Engineer: The target is a DUF7683 domain-containing protein from Leptospira, possibly just one domain of it.

Target sequence: MALNEPEWLVRQLECFDKKTEELLYVRSLPKIDLSLLQTEWEQQADEPMIGAFEVTNRQIGFLSKLDPTLKFNFDRYDYFIGAVTNDWEKTVADGGFMGLFPPPIDL

The starting minibinder has 73 residues: RLPSEDEFTELVERGTKDELKRALVEAYRRDPSGLILKNMIQAFERITGKPIKRAKGSFDPRQMLEEFLALLR

Predicted complex (target, then binder):
């Protein structure tokens, strides 16, 4: 069962310095079907992928199709797919990330 | 009281440490998933150039709040 992704959820590429482990920049990604992300990172259908998911050489093709301007230097940087919100009021109104899982039918 | 994104930017640039701390705690209280707090951390780092420590490859909202509060002490 695919999760319903809120419209306020923004996926982003997060670049960290390998040595200092400091976040250097973020790049917002175009809207992506969650199921495609789950397939690429070999995650289960109930994984909302709002944590940090490492980008390796295996993901370059996938990510380049989404945003051809992305450039990678795995010798110097670690990259992760993460999530943020673009609408704080809607996030709070939806109970944060709770809206990604449908409520149980049998109450 | 949770600020808007613009209000948070003003807090980072012109607010007191106490005002900033209260906004961070409220963000976590209102959104325990930590997504708003993560936005605040990234905005703070972008505006000030001061990195907030976190384990790469992890997403732990409580740890993120604690590190941010420690930076402001």
């Amino acid at each position: 069962m695919a999760l319903n992704e809120p419209e306020w959820l923004v996926r982003q590429l997060e670049c960290f310095d390998k040595k200092t482990e400091e976040l250097l920049y973020v790049r917002s990604l175009p809207k992506i079907d969650l199921s495609l992300l789950q397939t690429e990172w070999e995650q289960q259908a109930d994984e909302p992928m709002i944590g940090a998911f490492e980008v390796t050489n295996r993901q370059i093709g996938f990510l380049s199709k989404l945003d051809p301007t992305l450039k990678f230097n795995f010798d110097r940087y670690d990259y992760f797919i993460g999530a943020v919100t673009n609408d704080w009021e809607k996030t709070v109104a939806d109970g944060g990330f709770m809206g990604l899982f449908p409520p149980p039918i049998d109450l | 009281r949770l600020p808007s994104e613009d209000e948070f930017t003003e807090l980072v640039e012109r607010g007191t440490k106490d005002e900033l701390k209260r906004a961070l705690v409220e963000a976590y209280r209102r959104d325990p998933s930590g997504l708003i707090l993560k936005n605040m951390i990234q905005a703070f780092e972008r505006i000030t150039g001061k990195p907030i420590k976190r384990a790469k490859g992890s997403f732990d909202p409580r740890q993120m709040l604690e590190e941010f509060l420690a930076l402001l002490r």

Where does it sit?

Analyst: Across the target's strand residues Ala83 to Thr85 and the adjoining helix bearing Trp88, mostly through its own third helix. A binder loop reaches Ile50, Asp78 and Phe80. Every structure and outcome here is a computed expectation, and real binding may differ.

Engineer: Would you expect the binder mutations p.Glu5Asp and p.Asp31Phe to destabilise the complex?

Analyst: Yes, it is likely destabilised by a large margin. In the starting design, binder Glu5 lies against target Trp88, and Asp31 grazes Thr91, Gly96 and Phe97. The variant has no reliable pose, so neither change can be singled out. The start remains the incumbent, our best so far.

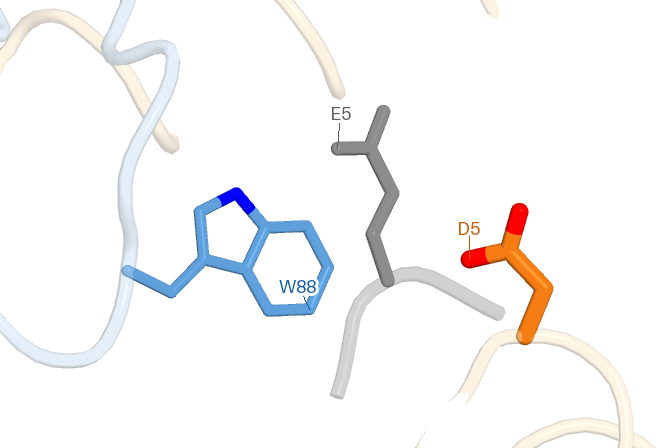
Position 5 in p.Glu5Asp, overlaid on the earlier pose beside target Trp88, with the old side chain gray, the new orange and the target blue. Here and below, any dashes link polar atoms that lie close in one sampled model; only those that persist from model to model count as bonds in the text.

Engineer: Is binding gained or reduced with p.Pro51Glu and p.Phe59Val?

Analyst: Reduced, by prediction, so both are dropped. Binder Pro51 rests on target Glu22, and Phe59 on Ile50 and Gly51. Like charges might repel at the first spot, or valine might fall short at the second, but the variant's placement is too uncertain to tell.

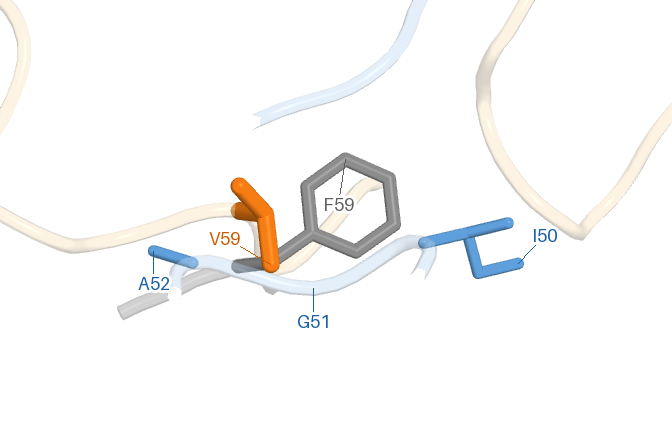
The p.Phe59Val mutation with target Ile50, Gly51 and Ala52.

Engineer: I'm curious whether p.Glu5Phe with p.Ile36Leu holds the target more firmly than the incumbent does.

Analyst: No, far less firmly in the model, and we discard both. Binder Glu5 and Ile36 both meet target Trp88, with Ile36 also touching Thr91. The new shapes may fit poorly there, though no dependable pose emerges to show it.

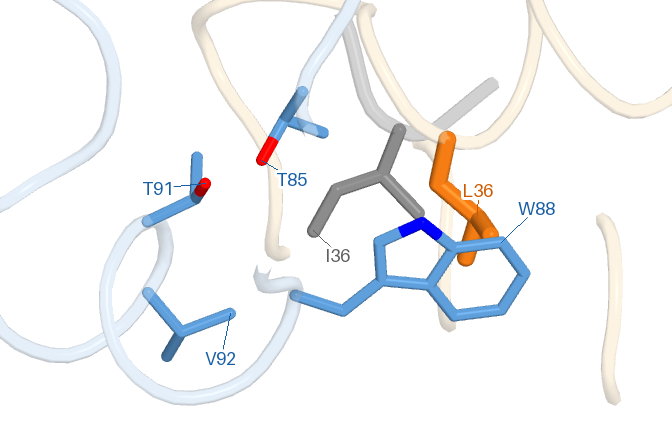
The p.Ile36Leu mutation, overlaid on the earlier pose, with target Thr85, Trp88, Thr91 and Val92.

Engineer: If we make p.Leu35Gln and p.Gly57Gln, do we lose affinity?

Analyst: Yes, predicted affinity falls sharply, and the incumbent stands. Binder Leu35 nestles against target Trp8, Ala83 and Phe97, while Gly57 only brushes Ala52 and Phe80. A polar amide on that greasy patch is a plausible culprit, but the changes come together and the variant's pose is unresolved.

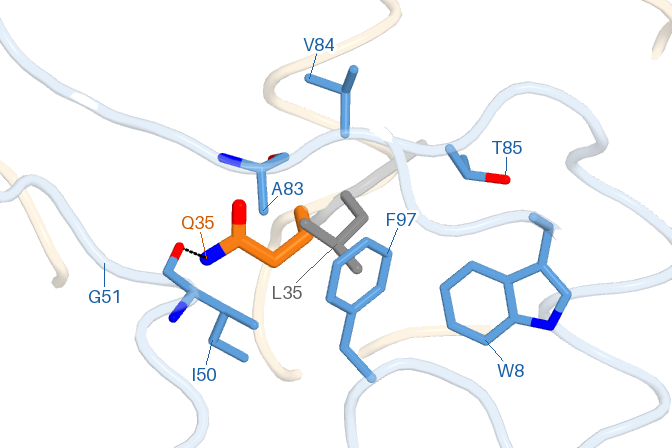
The p.Leu35Gln mutation with target residues including Trp8, Ala83 and Phe97.

Engineer: Would p.Lys53Glu destabilise the complex?

Analyst: No, stability likely stays about the same, so Lys53 remains. Neither side chain at this binder loop position makes lasting contact with the target, which may be why reversing the charge matters so little.

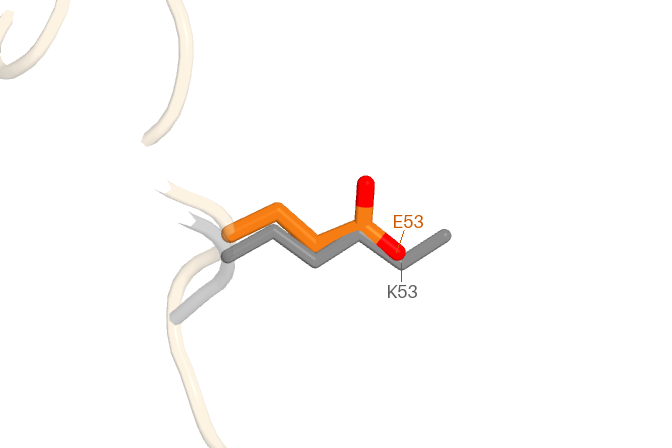
The p.Lys53Glu mutation, with no target residue near enough to draw.

Engineer: Is binding gained or reduced with p.Gly57Asp?

Analyst: Neither; it is predicted to be about unchanged, and we keep glycine. Its faint touch on target Ala52 and Phe80 disappears, while binder Leu35 picks up Val84 and Thr85. Position 57 tolerates a side chain, which casts more suspicion on position 35 in the double glutamine variant.

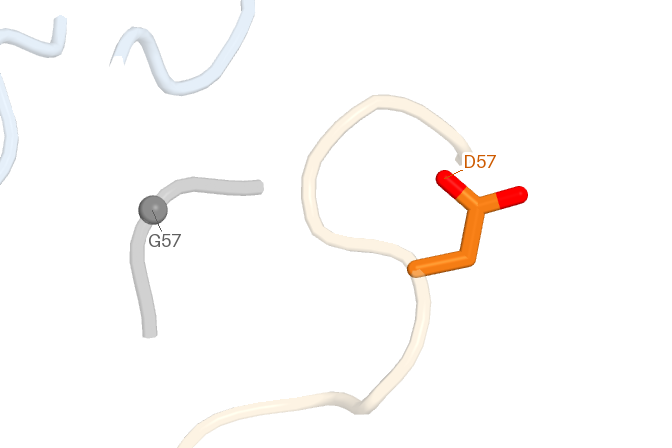
The p.Gly57Asp mutation, with the old binder overlaid on the new pose and no target residue close enough to show.

Engineer: Does p.Asn39Ser leave the target more firmly bound?

Analyst: Yes, more firmly in the prediction, making this the incumbent. On the binder's third helix, Asn39 packs against target Val84, Thr85 and Trp88 and hydrogen-bonds to the Thr85 backbone. Serine keeps that bond and the Trp88 contact. Binder Leu35 gains Leu9, while Pro51 leaves Glu22. The smaller side chain may let the helix seat better.

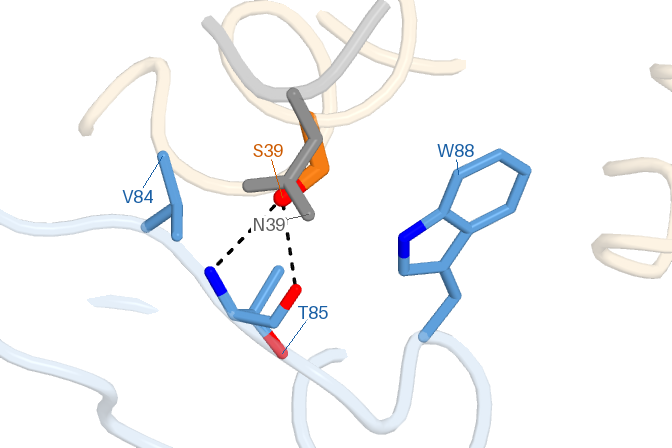
The p.Asn39Ser mutation with target Val84, Thr85 and Trp88.

Engineer: If we add p.Ser33Asp and p.Lys50Ile, do we lose affinity?

Analyst: No, we are predicted to gain it, and both join the incumbent. Binder Ser33 touches target Phe97, whereas Asp33 lies against Ile50 and Phe101. Binder Pro32 also reaches Phe101, and Arg54 meets Leu23. The binder's own position 50 has no persistent contact before or after. A better seated loop around Asp33 is plausible, but the credit belongs to the pair.

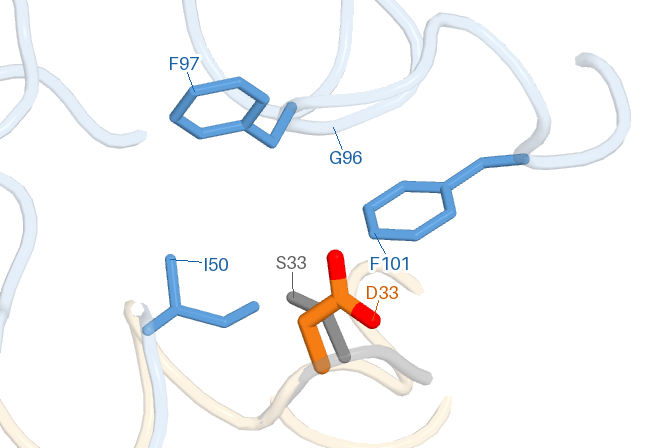
The p.Ser33Asp mutation with target Ile50, Gly96, Phe97 and Phe101.

Engineer: Would you expect p.Ile47Val and p.Phe59Tyr to destabilise the complex?

Analyst: No, it is likely about as stable, and neither is adopted here. Binder position 47 stays off the target either way. Tyr59 keeps phenylalanine's contact with target Gly51, though not with Ile50, so either ring seems acceptable.

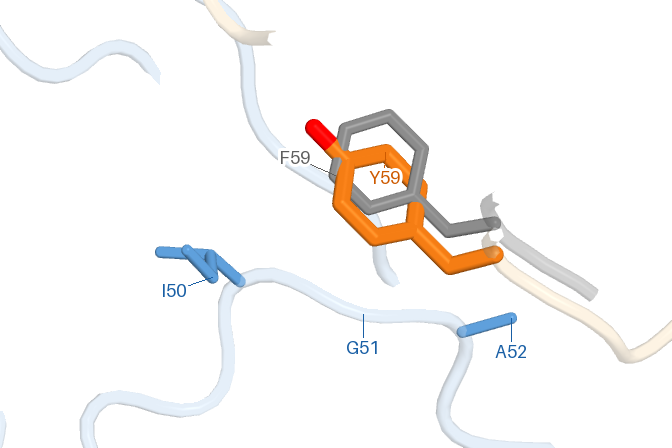
The p.Phe59Tyr mutation with target Ile50, Gly51 and Ala52.

Engineer: Is binding gained or reduced with p.Asp31Asn?

Analyst: Neither, as modelled, so Asp31 stays. It now rests on target Phe101, whereas asparagine merely skims Thr91 and Gly96. Binder Pro32 loses Phe101 too. Those contacts and the negative charge appear dispensable.

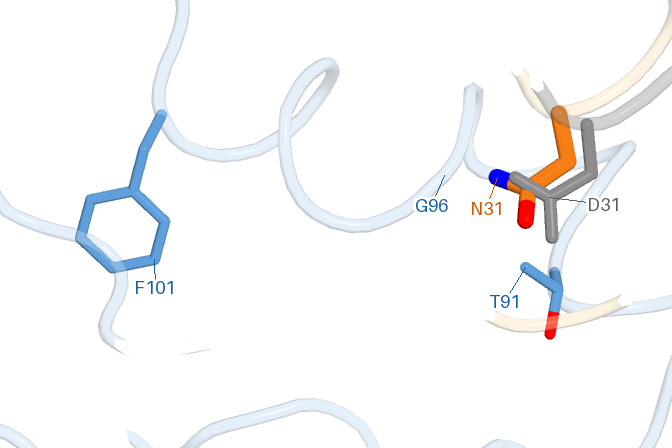
The p.Asp31Asn mutation with target Thr91, Gly96 and Phe101.

Engineer: I'd like to know whether p.Leu35Ala holds the target more firmly.

Analyst: No, the predicted hold is far weaker, and we keep leucine. Binder Leu35 spans target Trp8, Ile50, Ala83, Val84 and Thr85, while alanine reaches only Thr85 and Phe97. Binder Lys56 also loses its salt bridge to Glu21, and new contacts from Asp33 and Ser39 don't compensate. This lone mutation suggests that leucine's bulk fills a hydrophobic hollow and anchors the interface.

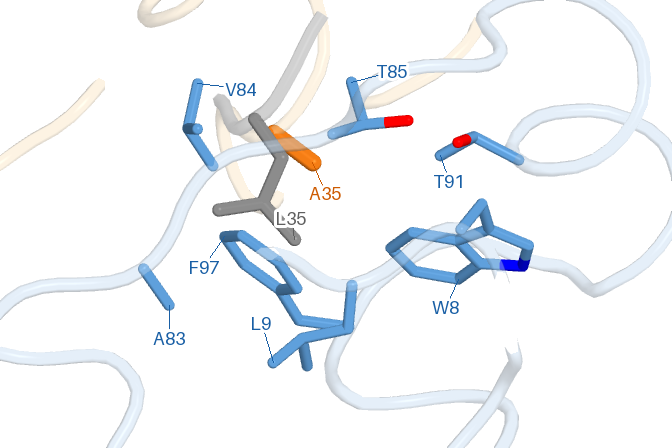
The p.Leu35Ala mutation with target residues including Trp8, Ala83, Val84, Thr85 and Phe97.

Engineer: Do we lose affinity with p.Ser4Asp?

Analyst: No, computed affinity is roughly kept, and the incumbent is unchanged. Either residue in this binder loop only grazes target Trp88, so probably little depends on it. Binder Pro32 again leaves Phe101 without evident cost.

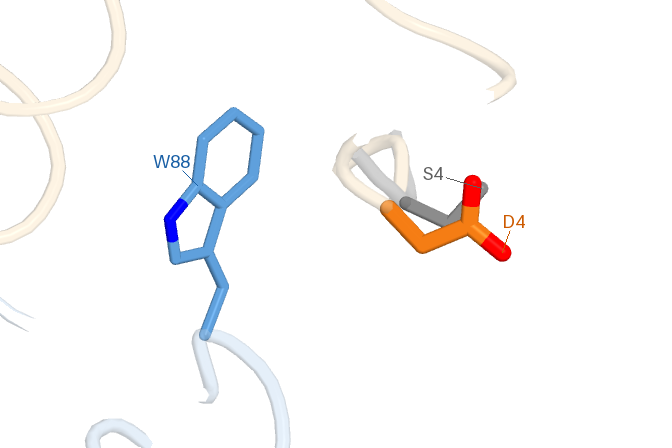
The p.Ser4Asp mutation beside target Trp88.

Engineer: Would p.Glu5Pro with p.Glu45Ser destabilise the complex?

Analyst: No, stability is likely similar, and we pass over this variant. Proline, often comfortable at the start of a helix, meets target Trp88 as glutamate does. Position 45 has no sustained contact either way. Binder Ile52 gains a backbone hydrogen bond to Leu23, while Leu35 loses target Ile50 and Arg54 loses Leu23, shifts that may cancel.

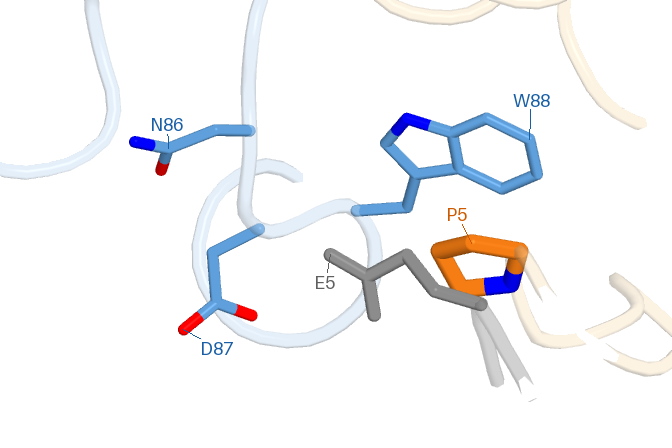
The p.Glu5Pro mutation with target Asn86, Asp87 and Trp88.

Engineer: Is binding gained or reduced with p.Lys56Phe?

Analyst: Reduced, the model says, so lysine stays. Binder Lys56 lies along target Phe16 and Phe80 and forms salt bridges with Glu21 and Asp78. Phenylalanine holds none of these, and new backbone bonds to Thr20 and Leu23 nearby don't make up for it. This spot seems to want a flexible carbon chain with a positive tip.

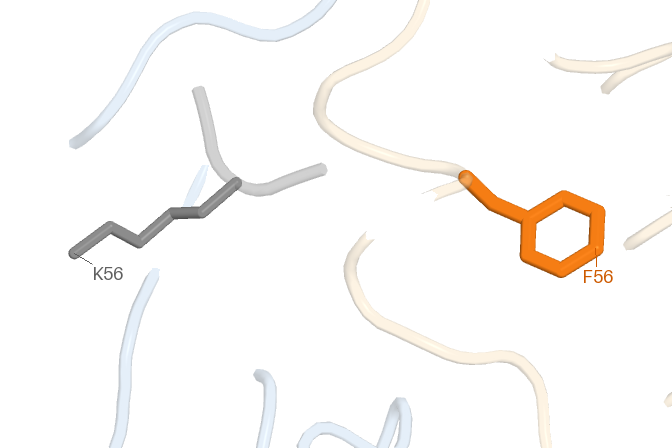
The p.Lys56Phe mutation, with the old binder overlaid on the new pose and no target residue within drawing range.

Engineer: Do p.Glu5Ile and p.Ser39Trp leave the target more firmly bound?

Analyst: No, less firmly by prediction, and both are rejected. Ile5 still meets target Trp88. Trp39 spreads over Val84, Thr85, Asn86 and Trp88 but lacks serine's hydrogen bond to the Thr85 backbone, and binder Ile36 loses Thr91. That fits a preference for a small polar residue at 39, though Ile5 could contribute.

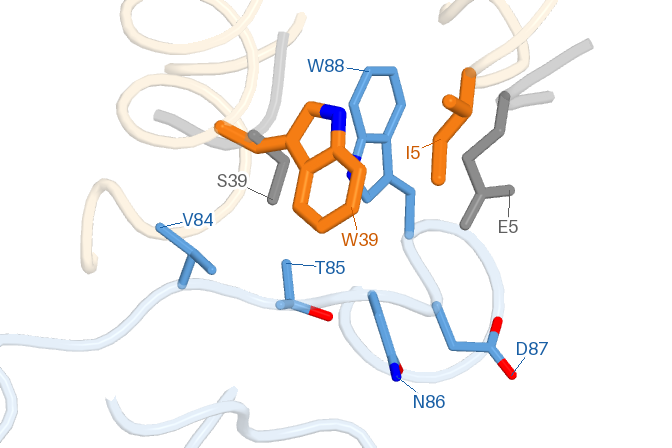
The p.Ser39Trp and p.Glu5Ile mutations with target Val84 through Trp88.

Engineer: If we combine p.Glu5Pro and p.Phe59Tyr, do we lose affinity?

Analyst: No, predicted affinity rises, and this becomes the incumbent. Pro5 keeps target Trp88, and Tyr59 keeps both Ile50 and Gly51, so the contacts don't explain the gain. Proline might steady the start of the first helix. Each mutation makes little difference with its earlier partner, so neither earns the credit alone.

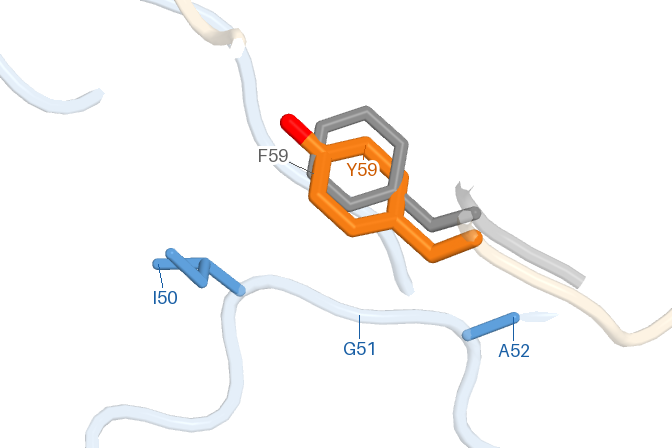
The p.Phe59Tyr mutation beside target Ile50, Gly51 and Ala52.

Engineer: Would you expect p.Phe8Tyr to destabilise the complex?

Analyst: No, stability likely holds about level, and Phe8 stays. From the binder's first helix, either ring lies against target Trp88, and the hydroxyl appears to add nothing.

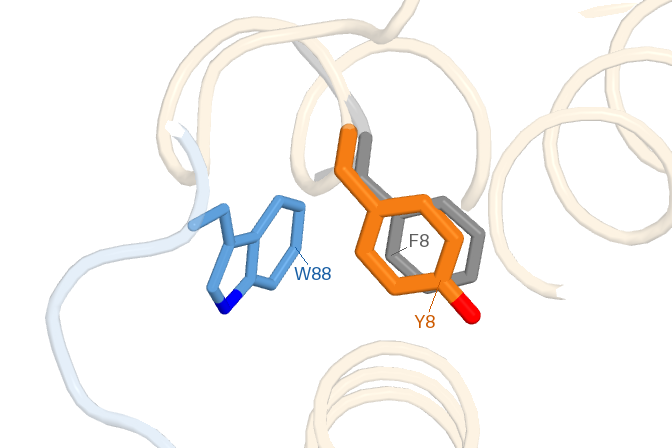
The p.Phe8Tyr mutation beside target Trp88.

Engineer: Is binding gained or reduced with p.Leu20Ile and p.Lys56Arg?

Analyst: It is predicted to be reduced, so neither is kept. Position 20, in the binder's second helix, stays clear of the target. Arg56 retains lysine's packing and the salt bridge to target Asp78 but loses the one to Glu21, while binder Pro32 and Asp33 leave Phe101. Arginine's broader tip may fit less well, or Ile20 may disturb the binder's fold.

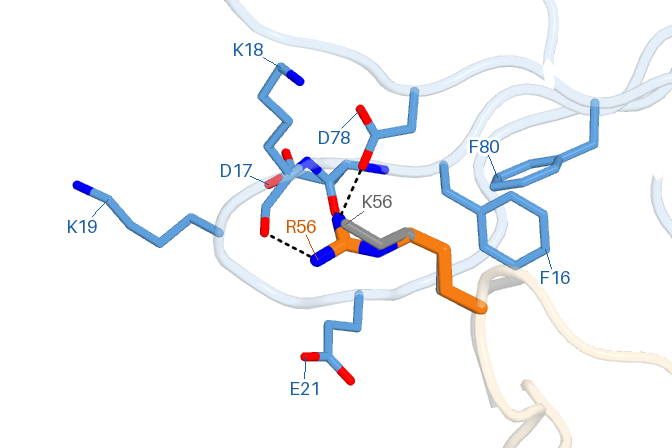
The p.Lys56Arg mutation with target residues including Phe16, Glu21, Asp78 and Phe80.

Engineer: I'm curious whether p.Asp33Trp with p.Ile36Tyr holds the target more firmly.

Analyst: No, far less firmly in the model, and the incumbent stays. Beyond aspartate's contacts with target Ile50 and Phe101, Trp33 reaches Pro48, Phe97, Met98, Pro102 and Pro103, and hydrogen-bonds to the Phe101 backbone. Tyr36 keeps Trp88 and gains Val92 but gives up Thr85 and Thr91, and binder Leu35 loses Thr85 too. The added bulk may lever the third helix out of place, though either mutation could be responsible.

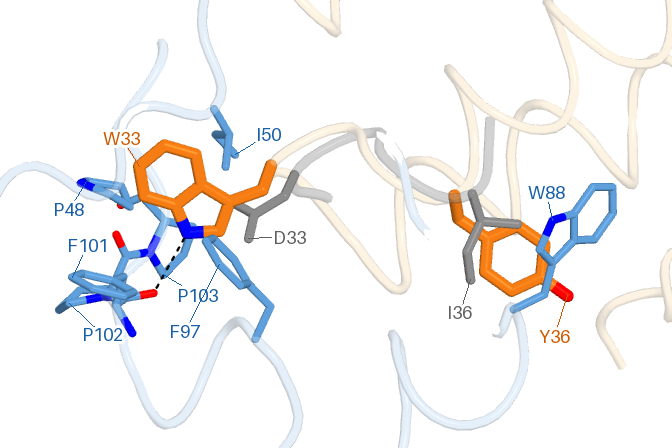
The p.Asp33Trp and p.Ile36Tyr mutations with target residues including Ile50, Trp88, Phe97 and Phe101.

Engineer: Which design is best overall?

Analyst: The one carrying p.Glu5Pro, p.Ser33Asp, p.Asn39Ser, p.Lys50Ile and p.Phe59Tyr. It is predicted to bind far better than the start, with a well-defined interface.

Its sequence is: RLPSPDEFTELVERGTKDELKRALVEAYRRDPDGLILKSMIQAFERITGIPIKRAKGSYDPRQMLEEFLALLR

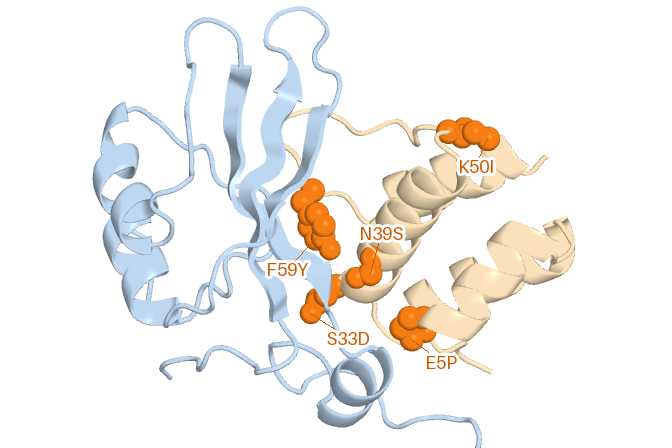
The whole final complex, with the target pale blue, the binder pale orange and side chains that differ from the start as orange spheres.

Engineer: So what does this target want from a binder?

Analyst: The predictions favor a snug third helix. Leu35 fills the hydrophobic patch around target Trp8, Ala83 and Val84, and a small hydrogen-bonding Ser39 meets the Thr85 backbone. Binder Pro5, Phe8, Ile36 and Met40 surround target Trp88. Lys38 pairs with target Glu14, and Gln42 with Gln12, though no variant probes those two.

In the loops, they favor Lys56 between target Glu21 and Asp78, and an aromatic ring at 59 over Ile50 and Gly51. Asp33 with Ile50, and Pro5 with Tyr59, are supported as pairs of binder residues. Positions 4, 53 and 57 tolerate an acidic side chain.

They argue against shrinking Leu35 or removing the charge at 56. With less certainty, since those variants carry paired mutations, they also disfavor a polar residue at 35, arginine at 56 and large rings at 33, 36 or 39, even where those rings touch more of the target.